The binder covered a patch of a hemerythrin family protein made up of two helices and the loop between them, where leucines and aromatic side chains lay among charged ones. It was a 92-residue minibinder that met this surface mainly through its second and third helices. All the structures and outcomes described here came from model predictions, and none was measured in an experiment.

Target sequence: MSVHDSMIDEDHKTLIGMVNELHDAADLGQDYITLSNILHRLATYTQEHFQREEDLMKSIAYPRFKAHKEQHKKLLERVTDLQKELNRARELVAIETAELLRFWLTSHILLSDKHLAETLHGTLVMSKTEQLPTTD

Starting binder sequence: MPYRFNFSRREKREIRRLLRRLEREVRRSGLPDEYKRLFRRLIRAVLRDPEQYLSKAFLMTLKDMLEIQFGDKVSEIIDILKELIEIMRRKE

In silico complex, binder last:
Amino acid sequence: MSVHDSMIDEDHKTLIGMVNELHDAADLGQDYITLSNILHRLATYTQEHFQREEDLMKSIAYPRFKAHKEQHKKLLERVTDLQKELNRARELVAIETAELLRFWLTSHILLSDKHLAETLHGTLVMSKTEQLPTTD
Amino acid sequence: MPYRFNFSRREKREIRRLLRRLEREVRRSGLPDEYKRLFRRLIRAVLRDPEQYLSKAFLMTLKDMLEIQFGDKVSEIIDILKELIEIMRRKE
Repeated sequence: MSVHDSMIDEDHKTLIGMVNELHDAADLGQDYITLSNILHRLATYTQEHFQREEDLMKSIAYPRFKAHKEQHKKLLERVTDLQKELNRARELVAIETAELLRFWLTSHILLSDKHLAETLHGTLVMSKTEQLPTTD
Repeated sequence: MPYRFNFSRREKREIRRLLRRLEREVRRSGLPDEYKRLFRRLIRAVLRDPEQYLSKAFLMTLKDMLEIQFGDKVSEIIDILKELIEIMRRKE
């Protein structure tokens, strides 16, 4: 469905933009408050995005819903844990943290969300072909 | 209030041993080059100053990501990460 695909695609673009913002701020040597604020916005938007995906997965009875939701839960927990370490002024490797989050989020999009998208496509195709448009 | 761990001399030796083992397993692995570069940067930073750069949250994140993406193909790396995480847990 174009509406759900468009919204999810825009979410992915926004998330990648936030991760790039985090990376650029870390690369420029921005302070912990700046990095923590970016990470907080990323965590908030990620939670909203994951809720939208989970609602979509429910709407199609997605077979891998539980596994996909568990990946969402883990990612959110780790983003939150990393933010807490930054807030405590613990010296993380700030640019490596941004790189790790970019790798994980990009990989989740490419691997897990791709499977969801393919399932949606198969569902849409099956719905169209279930009509028997011709008889002899 | 900042958290600062003070590792004992024994703990620092253990960390260095694990990091050298980690470097070898990463080099031998089929991980994509970008992940290998991330590991090399991490290892160098922690070898320089483990109290400053060793982060339980970072290690757990890396372990979780690798388990999901690569599974059994990186089991040796996962095991080393678990050992490092356990050292951090003992200090809490």

Each variant was made from, and compared with, the best design up to that point, called the working design. Mutations always refer to the binder.

## Variant 1: E34F

In helix 2 of the binder, E34 rested against target F103. Replacing it with phenylalanine was predicted to be tolerated, with no clear gain, so the starting design stayed. The ring reached target E99 and L100 as well as F103, but other contacts went, including that of binder L38 with F103. The gains and losses may have cancelled.

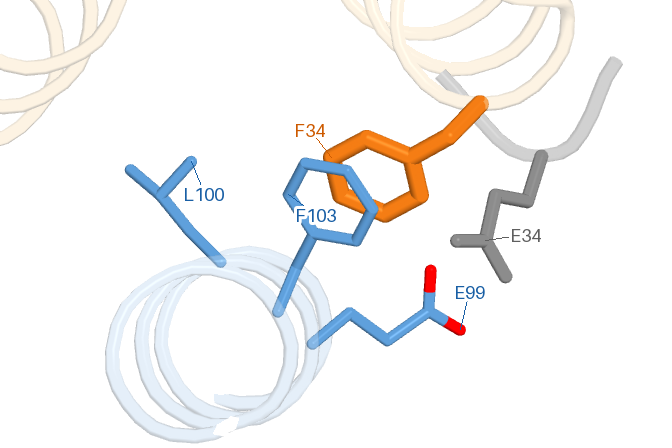
E34F with target E99, L100 and F103, showing the old side chain in gray, the new one in orange and target residues in blue. Only one of the repeated predictions is pictured each time, with dashes for its possible hydrogen bonds; a bond that most other predictions lack is treated as absent in the text.

## Variant 2: A45K

Binder A45, also in helix 2, only grazed target V93. A lysine here was predicted to be advantageous, and the variant became the working design. K45 lay against target E96, formed a salt bridge with it and hydrogen-bonded to the backbone of target L92. The long, positively charged side chain probably helped by reaching polar partners that a methyl group could not use.

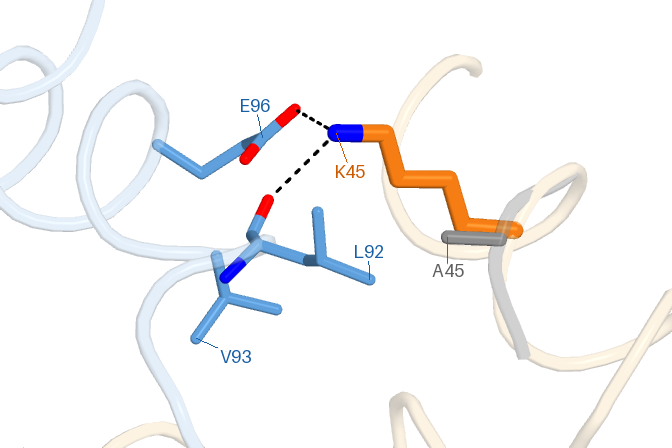
A45K with target L92, V93 and E96.

## Variant 3: D64Q

On helix 3, binder D64 touched target K74 and made a salt bridge with target R78. The change to glutamine was predicted to be damaging and was dropped. Q64 still contacted both basic residues, but the salt bridge was gone. A neutral amide seems to have been a poor substitute for a carboxylate beside these positive charges.

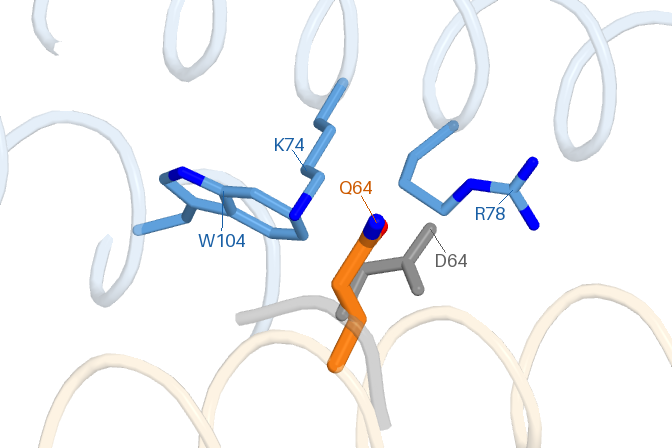
D64Q beside target K74, R78 and W104.

## Variant 4: L54Y

L54, in the binder loop before helix 3, had a backbone hydrogen bond with target R90. Tyrosine was predicted to be tolerated but offered no advantage, and leucine stayed. Y54 just brushed target E91, and the bond to R90 disappeared, which suggests that this loop contact counted for little.

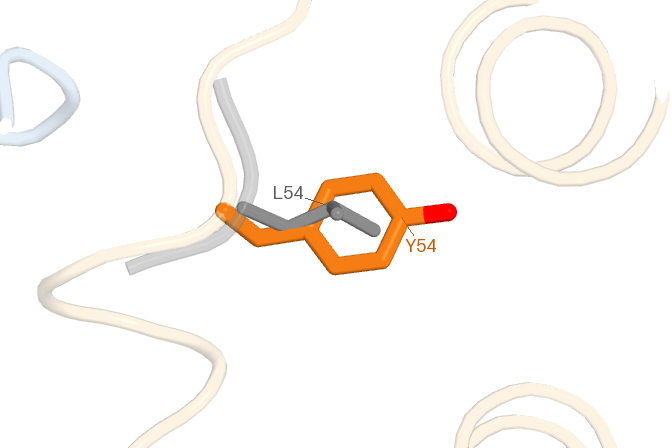
L54Y, with no target residue near enough to be drawn.

## Variant 5: M65F

Binder M65 sat in helix 3 against target L100 and W104. Its mutation to phenylalanine was predicted to be strongly advantageous, and it joined A45K in the working design. F65 kept those partners and added target F103, although binder Q69 lost its hydrogen bond to target S107. A broad, rigid ring probably filled this cluster of leucine and aromatic side chains better than a flexible methionine did.

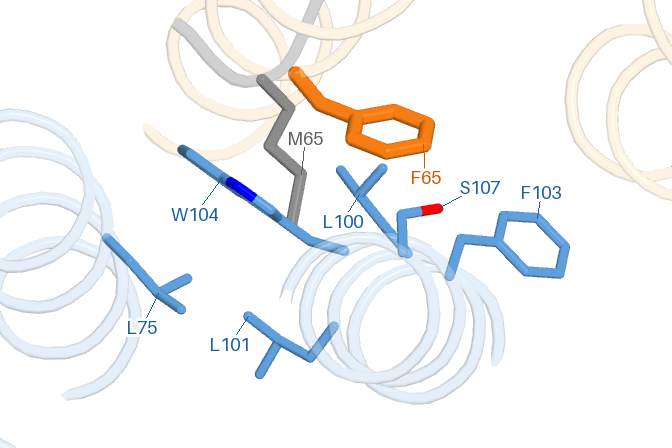
M65F among target L75, L100, L101, F103, W104 and S107.

## Variant 6: F5Y

Near the binder's N terminus, the loop residue F5 had no lasting contact with the target. Adding a hydroxyl to make tyrosine was predicted to be neutral, and the working design did not change. Y5 only skimmed target R90, presumably too lightly to matter.

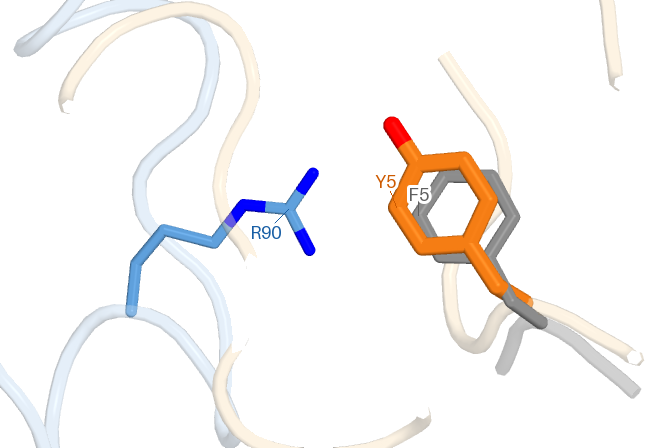
F5Y near target R90.

## Variant 7: Y3F

Binder Y3, in the same loop, also lacked a consistent partner on the target. The prediction was that phenylalanine would be tolerated without benefit, so Y3 remained. F3 made just a glancing contact with target A89, and the hydroxyl apparently had no important job at the interface.

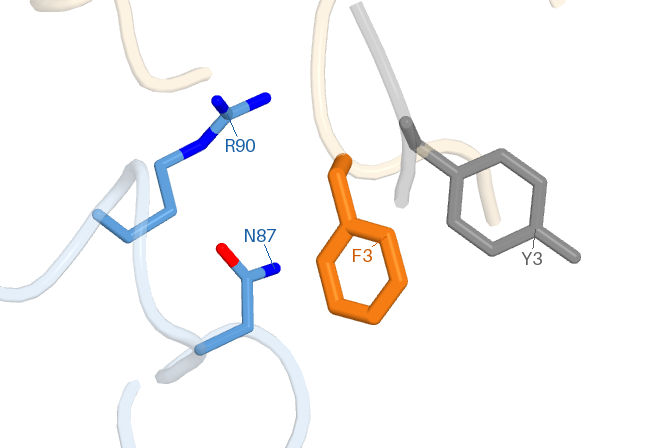
Y3F near target N87 and R90.

## Variant 8: L42K

L42 in binder helix 2 made only a faint contact with target V93. Lysine at this position was predicted to be severely damaging and was discarded. K42 did form a salt bridge with target E96, but binder L38 lost touch with target E96 and L100, and binder R41 lost its salt bridge to target E99. With K45 already paired to E96 in the working design, another positive charge may have crowded the site and disturbed the nearby packing.

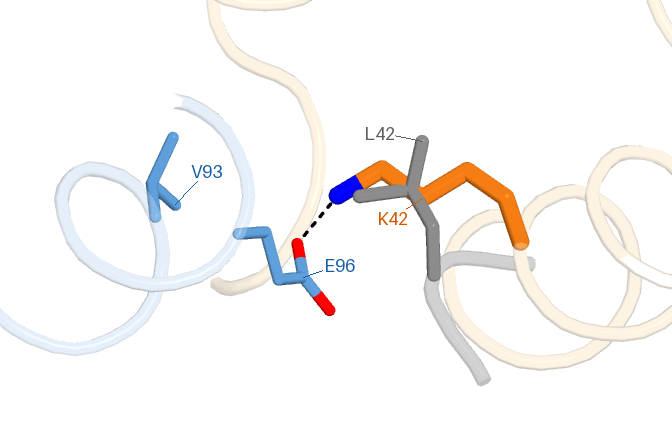
L42K with target V93 and E96.

## Variant 9: F65Q

Binder F65 was nestled against target L100, F103 and W104. Exchanging it for glutamine was predicted to be highly damaging, so the ring was retained. Q65 still met L100 and W104 and gained a hydrogen bond to target S107, but it no longer reached F103. Binder T61 and D64 also came away from W104. The new polar bond apparently could not repay the loss of aromatic packing.

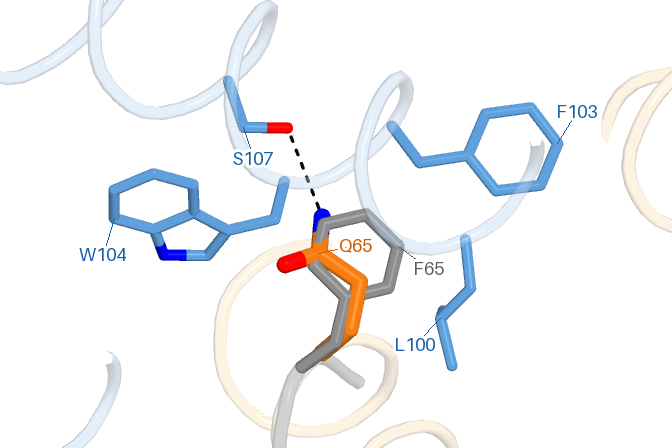
F65Q with target L100, F103, W104 and S107.

## Variant 10: L62I

In binder helix 3, L62 leaned on target L100. Its isomer isoleucine was predicted to be damaging and was not adopted. I62 touched L100 too, so the contacts do not explain the result. Branching closer to the backbone may have suited the helix or the local packing less well.

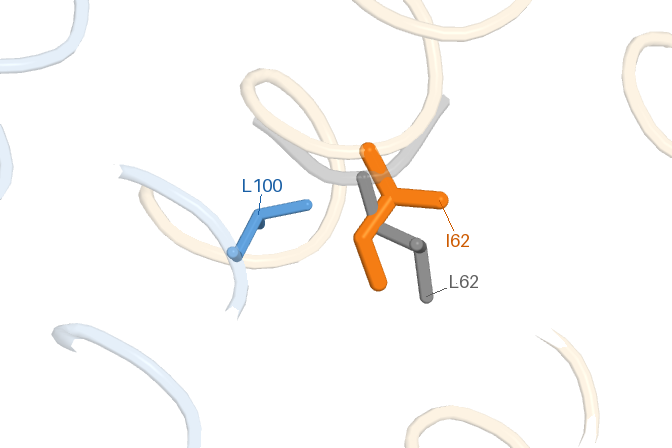
L62I beside target L100.

## Variant 11: L62G

The same leucine, lying against target L100, was next changed to glycine. This was predicted to be very damaging, and L62 stayed. G62 scarcely reached L100, while binder A57 and T61 both lost contact with target L82. Removing the side chain probably left a gap in the hydrophobic interface, and glycine's flexibility may also have loosened the helix.

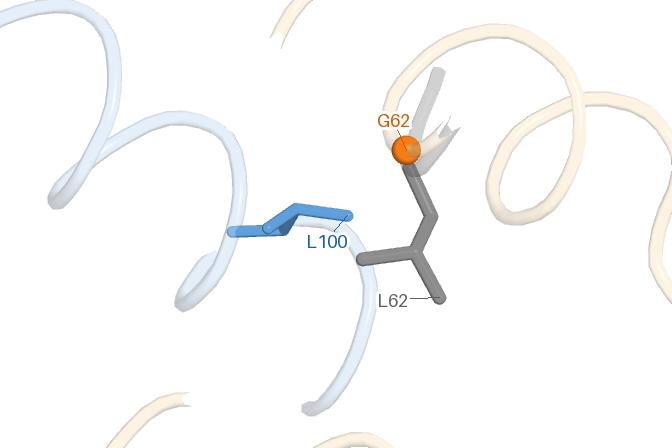
L62G beside target L100.

## Variant 12: L38A

From helix 2, binder L38 spanned target E96, E99, L100 and F103. Shortening it to alanine was predicted to be damaging, and the leucine was kept. A38 held on to F103 alone. The likely cost was the missing bulk, which had covered L100 and the stems of the neighbouring glutamates.

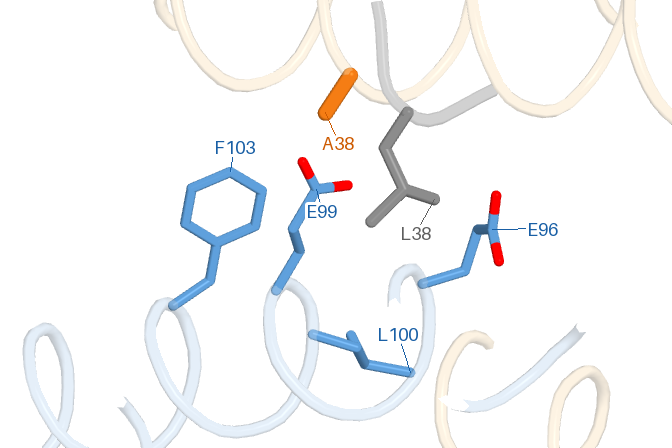
L38A with target E96, E99, L100 and F103.

## Variant 13: D64Y

By now binder D64 touched target W104 as well as K74, and it still formed its salt bridge with target R78. Tyrosine was predicted to be strongly damaging and was rejected. Y64 retained only the K74 contact. Elsewhere on helix 3, A57 lost its backbone hydrogen bond to target E85, M60 left R78 and T61 left W104. Losing the charge may have unsettled the way the whole helix sat.

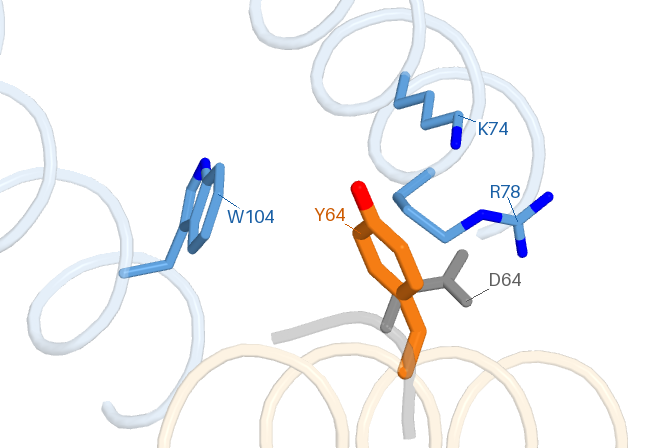
D64Y with target K74, R78 and W104.

## Variant 14: M60Q

Binder M60, in helix 3, lay alongside target R78. A glutamine was predicted to be tolerated, though with no improvement to carry forward. Q60 made the same contact, and the rest of the interface was unchanged. A side chain of similar length seemed to serve here whether or not it was polar.

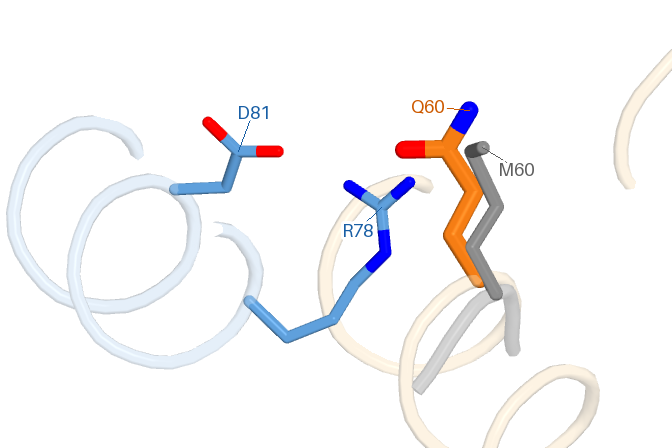
M60Q near target R78 and D81.

## Variant 15: L54I

In the current working design, binder loop residue L54 had no persistent contact with the target. Switching to isoleucine was predicted to make little difference, and the mutation was left out. I54 found no regular partner either, although binder K56 gained a backbone hydrogen bond to target E85. As with tyrosine, side chain identity appeared to matter little here.

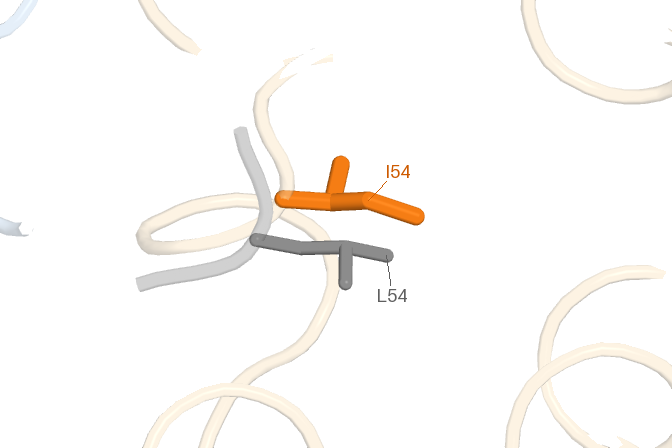
L54I, with no target residue close enough to show.

## Variant 16: D64S

Serine was put in place of binder D64, which lay against target K74 and W104 and paired with target R78. The prediction was a severely damaging effect, so aspartate stayed. S64 hardly reached R78, and binder A57, M60 and T61 lost the same contacts as they had with tyrosine. Small, medium and large neutral replacements had all fared worse, which points to the negative charge as the feature that mattered.

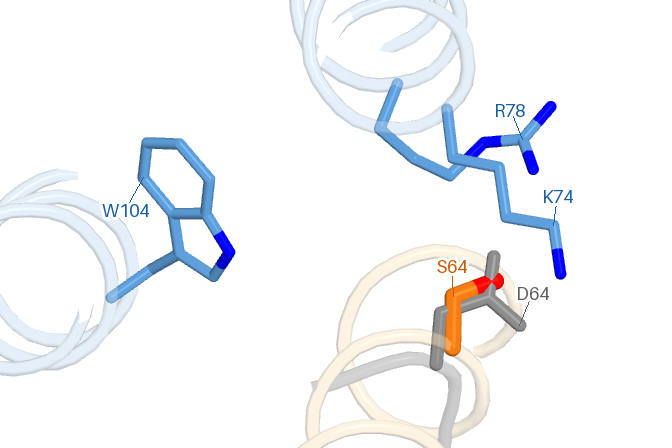
D64S with target K74, R78 and W104.

## Variant 17: L62Y

Binder L62, the helix 3 neighbour of target L100, was mutated to tyrosine. The larger residue was predicted to be damaging and was not kept. Y62 still contacted L100, and the small shifts elsewhere gave no clear explanation. Taken with isoleucine and glycine, the result suggests a space that fitted leucine's particular size and shape.

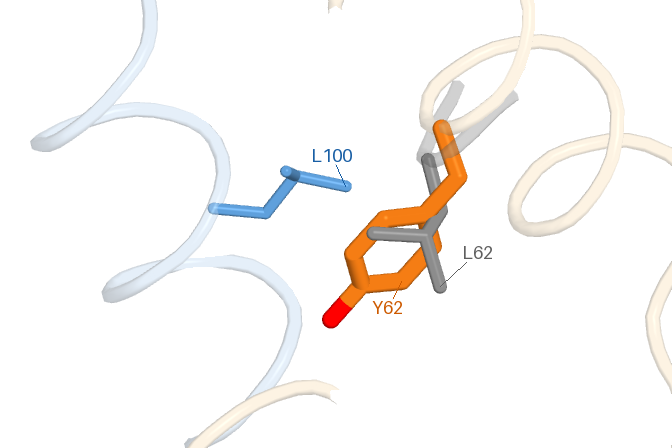
L62Y beside target L100.

The best design overall carried A45K and M65F. It was predicted to be far better than the starting binder, and its interface was modelled with confidence.

Final binder sequence: MPYRFNFSRREKREIRRLLRRLEREVRRSGLPDEYKRLFRRLIRKVLRDPEQYLSKAFLMTLKDFLEIQFGDKVSEIIDILKELIEIMRRKE

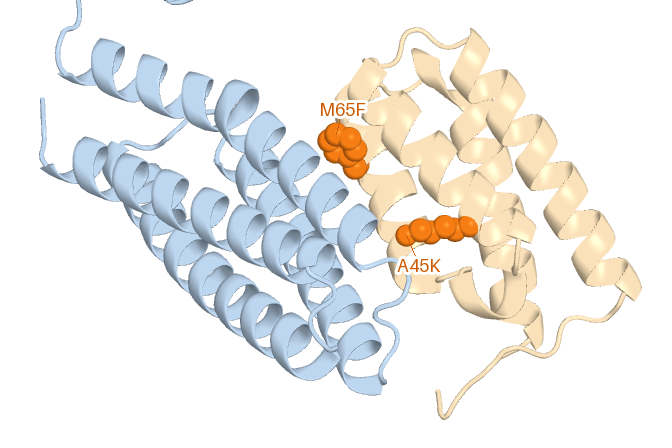
The whole final complex, with the target in pale blue, the binder in pale orange and the side chains changed by A45K and M65F as orange spheres.

Against this target, the predictions favored a closely fitted hydrophobic centre over target L100, F103 and W104. Binder position 65 did best with an aromatic ring, position 62 preferred leucine to every alternative tried, and position 38 did better with leucine's reach than with alanine. Binder A57, F58 and T61 also lay in the interface, although no variant tested them. Around that centre, the predictions favored complementary charges in specific places: aspartate at binder position 64 facing target K74 and R78, and lysine at position 45 facing target E96.

The changes to avoid, by these predictions, were neutralizing binder position 64, putting a polar amide at 65, trimming the leucines at 38 or 62, and adding a lysine at 42, even though it made a salt bridge. The mutations tried at binder positions 3, 5, 34, 54 and 60 were tolerated but brought no predicted gain.